# Side-chain requirements of a minibinder against a bacterial multidrug transporter

The binder covered a largely helical surface on a bacterial multidrug transporter, or possibly one domain of it, where hydrophobic side chains lay among charged ones.

Target sequence: MDISKKDWKLFRERLSGWQENYMEGLVKEYANFLNDDKKPASEKFWELEKRIKEDKRHPGVVMELKKSEVIWDIVRLIRLKVTTYDDLSDFSDELQNEVKRILEMSR

Starting minibinder, 83 residues: SSEEADAEQVEKLRELLAEAKKAIEEGASEKVRENAMADLKIMFYLVLRRSGNEDGLRALLAAVKAEDNDRVIRLVEEFLAAQ

The predicted pose of the binder on its target:
Amino acid sequence: MDISKKDWKLFRERLSGWQENYMEGLVKEYANFLNDDKKPASEKFWELEKRIKEDKRHPGVVMELKKSEVIWDIVRLIRLKVTTYDDLSDFSDELQNEVKRILEMSR
Amino acid sequence: SSEEADAEQVEKLRELLAEAKKAIEEGASEKVRENAMADLKIMFYLVLRRSGNEDGLRALLAAVKAEDNDRVIRLVEEFLAAQ
């Protein structure tokens, strides 16, 4: 299904907020990890580098955008808990119904 | 066109099939295999929906309901061979 021009624009507008919220969670996790007084500083430094390297590949941090992939991208973002189905309320009914159908199919 | 399978989506489907088969063959973790299979199911659904392939959709949904990942893989392989 090709999404509407309006839905494509809305997705681009909403994605940054979803990613910011996701990254706020990541930064809190990093802060908690770094505050562990039981671990050596060098261990925490290299673990942090490793975590950031891995997290840079997560769609809640970085996502290449194509209009033809928006349904796919939204479903991934919801499965990975970057956003929720309820956050789609301002999108068209057609987009919401398609995402819902896929989520129900994929569990 | 919206009546035919999108060539870009079909190519993405080939990539996801290869990734799912590789994950299974290499004995990747359960999480990696589950994510690869989920991505494959979702992309195949979108490809079939876009092309209006109702028989393919019915077969995919039945395989998903049965939790039969081997059948999902075979359905994707048969679809791609027909392209």

Target residues I71, W72, V75, I102 and M105 formed the nonpolar part of this surface, bordered by charges including D2, E69, R79, E98 and R101. Helix 2 of the binder supplied most of the contact, assisted by helices 1 and 3. All structures and outcomes described here were computed, and none rests on a binding measurement. Each round compared a mutation with the running best.

## 1. I42->T

Binder I42, on helix 2, lay against target W72, V75, R79, I102 and S106. With threonine in its place, the modelled interface improved, and the mutation was carried forward. T42 still touched W72, V75 and I102 and hydrogen-bonded to R79, which also met binder A38. A small, partly polar residue probably suited this boundary between nonpolar and charged surface.

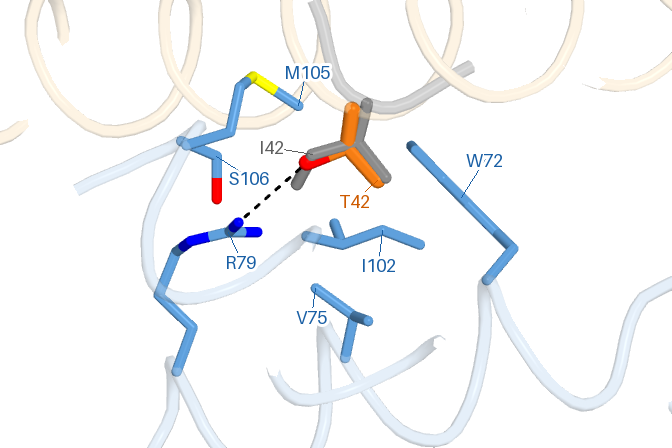
I42->T, with the old side chain gray, the new one orange and target residues, including W72, V75, R79 and I102, blue. Only one of the repeated predictions is pictured each time, with dashes for its possible hydrogen bonds; the text follows the consensus of the predictions, so the two can differ.

## 2. Q9->L

Leucine replaced Q9 of binder helix 1, which had no persistent partner on the target. The predicted gain was large, and this design became the running best. L9 settled against target S68 and E69, while binder E8 exchanged its salt bridge with target K66 for a hydrogen bond to S68. Binder K12 reached target E69, and a backbone hydrogen bond linked binder D39 to target W72, suggesting that leucine seated the whole binder more closely.

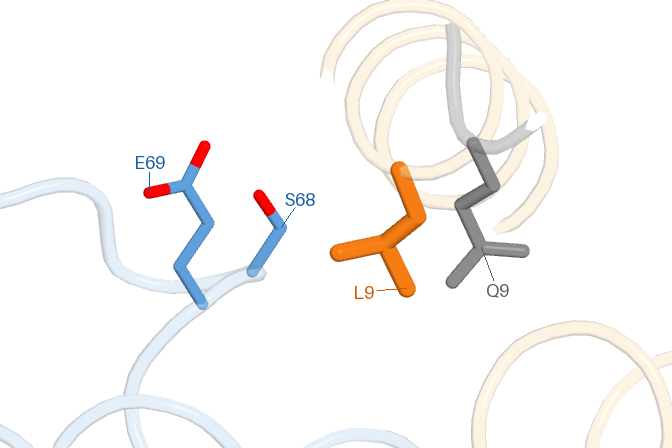
Q9->L beside target S68 and E69.

## 3. R49->Y

On helix 2, binder R49 formed a salt bridge with target E98 and rested against the like-charged R101. The tyrosine variant was a far poorer predicted binder and was discarded. It could not be placed reliably on the target, so its contacts were unknown; the bulky ring may have fitted badly at this charged edge.

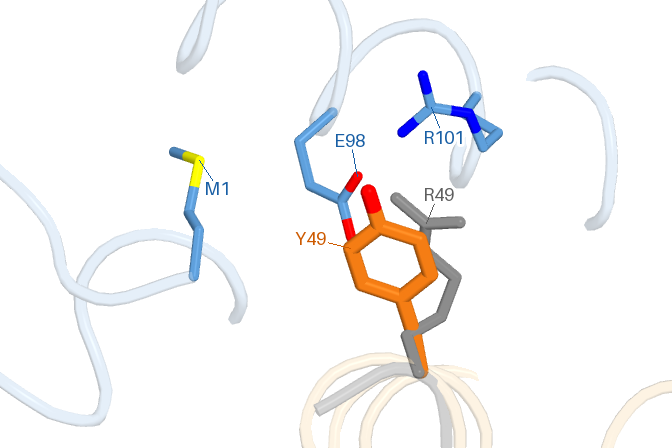
R49->Y laid onto the earlier design's pose, with target M1, E98 and R101.

## 4. E67->K

This round reversed the charge of E67, a binder loop residue without lasting target contact. The result was a predicted loss, and glutamate stayed. Lysine found no stable partner either, so the contacts did not explain the outcome.

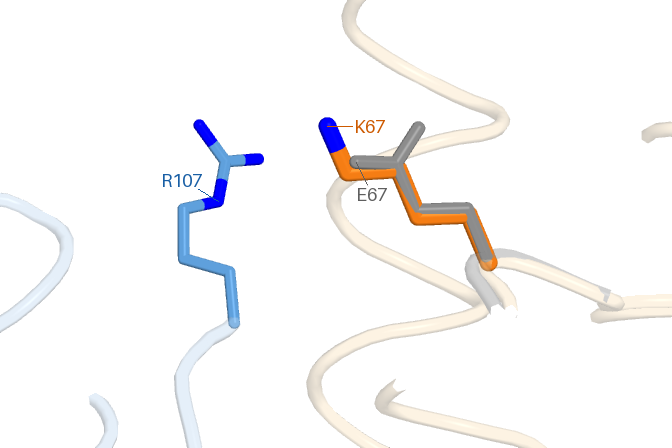
E67->K shown with target R107.

## 5. M43->V

Binder M43, which leaned on target W72 from helix 2, was changed to valine. The modelled interface deteriorated sharply, leaving the running best unchanged. V43 still touched W72, but despite some new contacts elsewhere, binder L9 lost target S68 and E69, and binder K12 lost E69. The short, β-branched side chain may have shifted how the binder sat around the tryptophan.

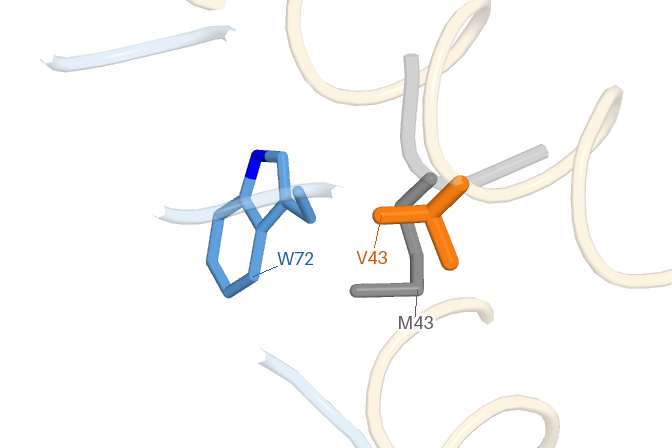
M43->V next to target W72.

## 6. M43->F

The same methionine against target W72 was next exchanged for phenylalanine. This was predicted to be strongly deleterious and was not kept. F43 met W72 and binder K12 gained a salt bridge with target E69, yet binder E8 lost its hydrogen bond to target S68 and L9 again disengaged. Hydrophobicity alone was apparently insufficient; position 43 seemed to need a shape that left helix 1 in place.

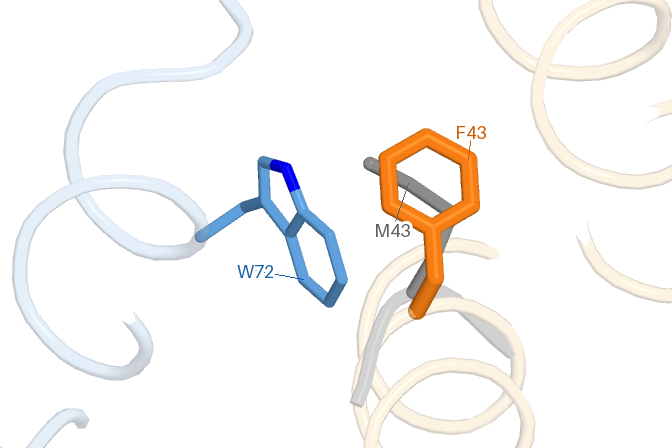
M43->F next to target W72.

## 7. L9->H

Histidine took the place of binder L9, which rested on target S68 and E69. A large predicted loss followed, so leucine was retained. H9 hydrogen-bonded to E69, but binder K12 no longer lay against target E69 and W72, and binder E8 returned from target S68 to K66. A polar bond probably could not replace leucine's nonpolar fit.

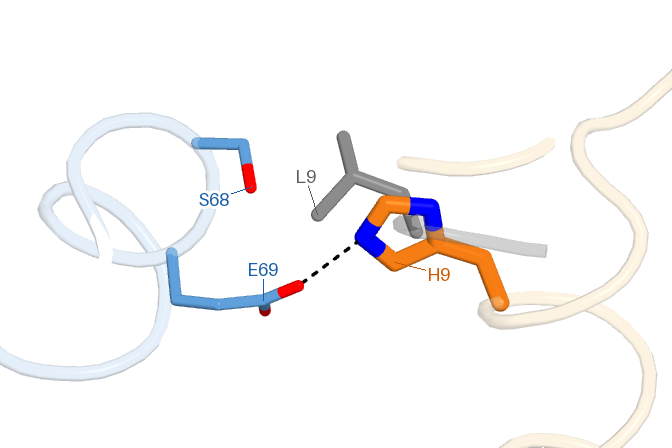
L9->H beside target S68 and E69.

## 8. D39->Y

Binder D39, on helix 2, formed salt bridges with target R76 and R79, besides touching W72 and sharing a backbone hydrogen bond with it. Tyrosine here made a much poorer predicted binder, which was set aside. Y39 kept only the contact with W72, without the hydrogen bond, and binder E8 and L9 lost interactions around target S68. Removing the counter-charge to the arginines was the likely cause.

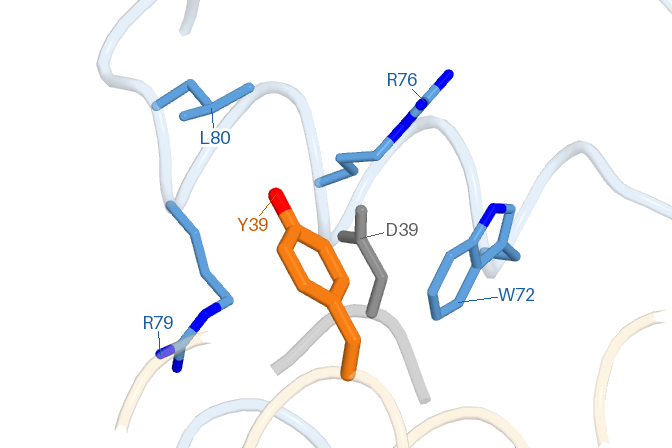
D39->Y among target W72, R76, R79 and L80.

## 9. L46->Y

L46 of binder helix 2, in contact with target I71 and I102, became tyrosine. The mutation was predicted to be beneficial and joined the running best. Y46 preserved those contacts, extended to target E98 and hydrogen-bonded to the backbone of target M1. The larger ring plausibly filled space that leucine had left open.

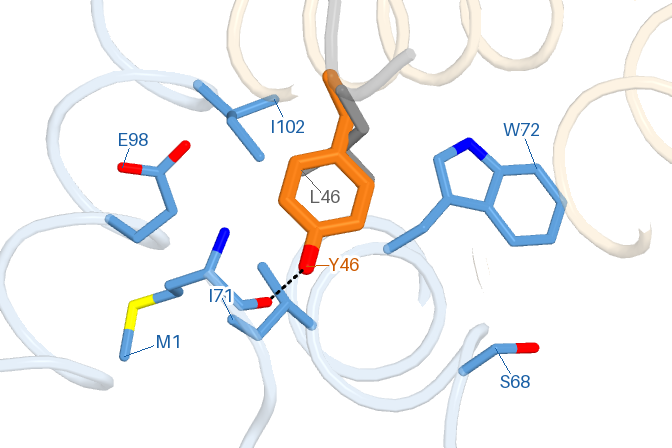
L46->Y with target residues including M1, I71, E98 and I102.

## 10. M43->L

Leucine was substituted for binder M43, still lying against target W72. The change was predicted to be neutral, and methionine remained. L43 held the W72 contact with no changes elsewhere. Leucine presumably approximated methionine's size and shape better than the shorter valine or the bulkier phenylalanine had.

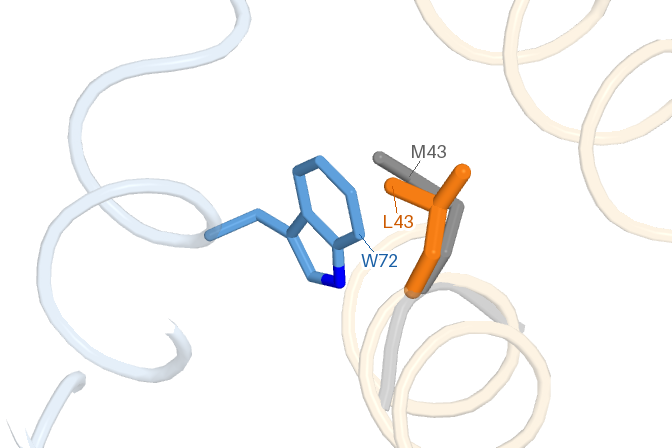
M43->L next to target W72.

## 11. N35->Y

Binder N35, on helix 2, only grazed target R79 and L80. When it was mutated to tyrosine, the modelled interface deteriorated markedly, and the variant was dropped. Y35 actually made fuller contact with L80, so the contacts offered no clear reason for the loss.

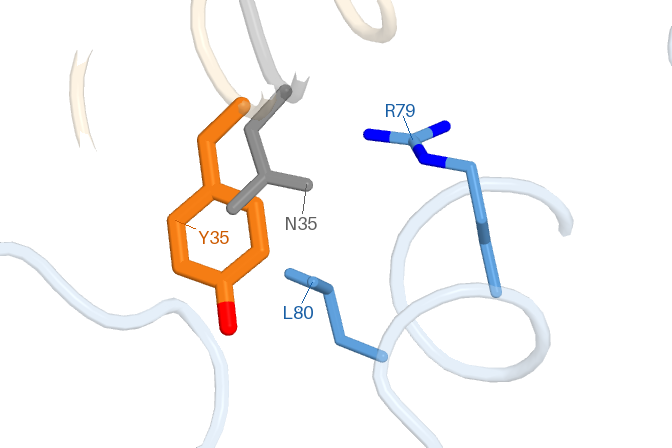
N35->Y near target R79 and L80.

## 12. R49->H

Binder R49, touching target R101 and salt-bridged to E98, was changed to histidine. Predicted binding was about the same, and arginine was kept. H49 hydrogen-bonded to E98 and stayed against R101. The salt bridge thus seemed replaceable, perhaps because a compact polar ring, unlike tyrosine, could engage E98 while easing repulsion from R101.

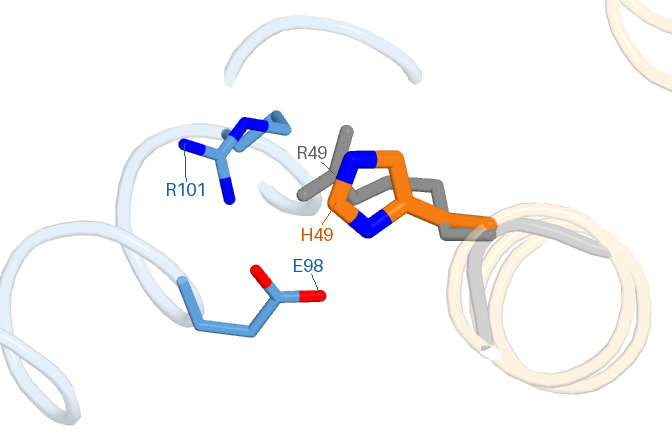
R49->H beside target E98 and R101.

## 13. L61->I

On binder helix 3, L61 contacted target M105 and was replaced by its isomer, isoleucine. There was no appreciable predicted gain or loss, and the running best stood. I61 merely brushed M105, which suggested that close contact from this position mattered little.

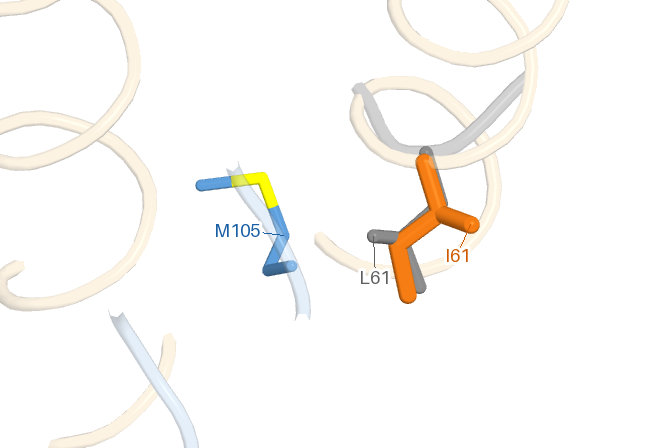
L61->I near target M105.

## 14. Y46->F

Phenylalanine removed the hydroxyl from binder Y46, which bonded to the target M1 backbone and lay against I71, E98 and I102. The modelled interface was essentially as good as before, and tyrosine stayed. F46 retained only I71 and I102, and binder E8 eased away from target S68. The advantage over leucine therefore probably came from the aromatic ring more than from the hydrogen bond.

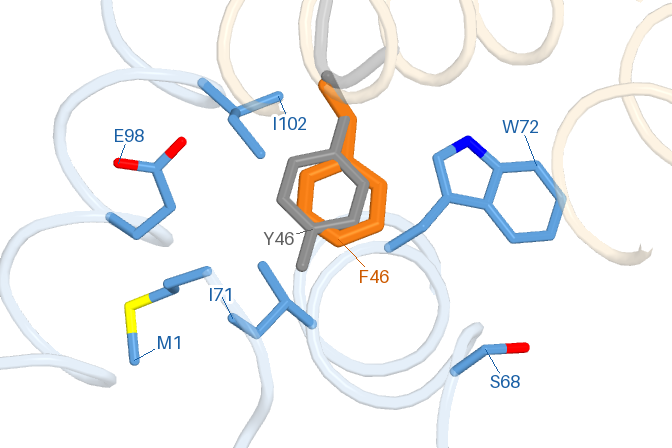
Y46->F with target residues including M1, I71, E98 and I102.

## 15. A5->V

Binder A5, on helix 1, made only glancing contact with target D2 and S68. Valine gave a comparable predicted binder and was not adopted. V5 sat more firmly against S68, but this peripheral contact appeared to add little.

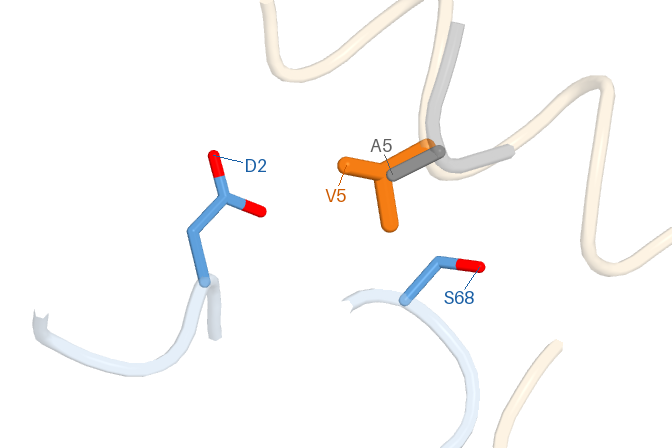
A5->V near target D2 and S68.

## 16. A38->L

A38 of binder helix 2, lying against target R79, was enlarged to leucine. The predicted loss was large, and alanine was retained. L38 still met R79, but the backbone hydrogen bond between binder D39 and target W72 disappeared. Binder T42, by then hydrogen-bonded to W72, switched that bond to R79 and lost target I102. The added bulk probably displaced these neighbours.

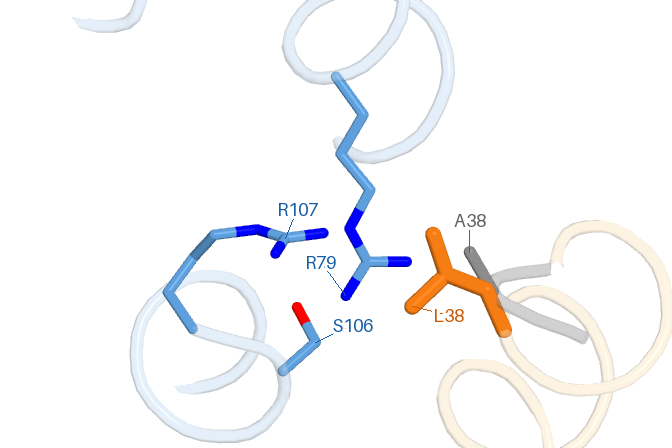
A38->L with target R79, S106 and R107.

## The resulting design and what the target favored

The best design overall came from round 9 and carried Q9->L/I42->T/L46->Y. It was a far better predicted binder than the starting design, with a confidently modelled interface.

Final sequence: SSEEADAELVEKLRELLAEAKKAIEEGASEKVRENAMADLKTMFYYVLRRSGNEDGLRALLAAVKAEDNDRVIRLVEEFLAAQ

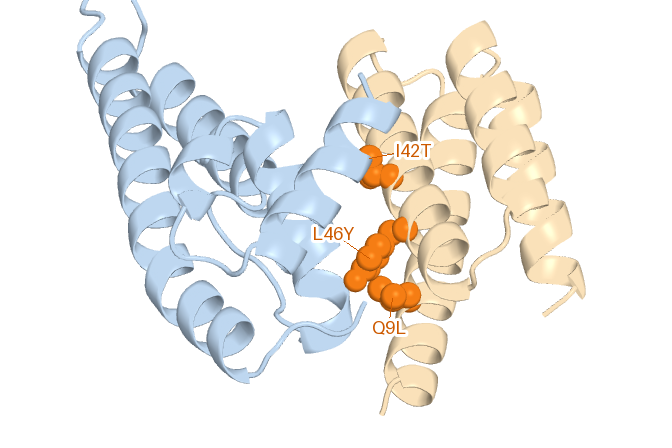
The whole final complex, with the target pale blue, the binder pale orange and the side chains of Q9->L/I42->T/L46->Y as orange spheres.

The predictions favored a binder that surrounded target W72 with K12, L16, D39, T42 and M43, and covered target M105 with Y45, L61 and V64. On binder helix 2, they preferred a small residue at 38, aspartate at 39 opposite target R76 and R79, threonine at 42, methionine or leucine at 43, and an aromatic ring at 46 against target I71 and I102. Position 49 accepted arginine or histidine as a partner for target E98. On helix 1, leucine at 9, facing target S68 and E69, brought the largest predicted gain.

The changes to avoid in the binder, by these predictions, were polar glutamine or histidine at 9, valine or phenylalanine at 43, leucine at 38, tyrosine at 35, 39 or 49, and lysine at 67. An added contact alone did not ensure a gain, and several large losses coincided with helix 1 losing its hold near target S68 and E69. The models thus favored side chains that fitted their own site without unsettling the rest of the interface.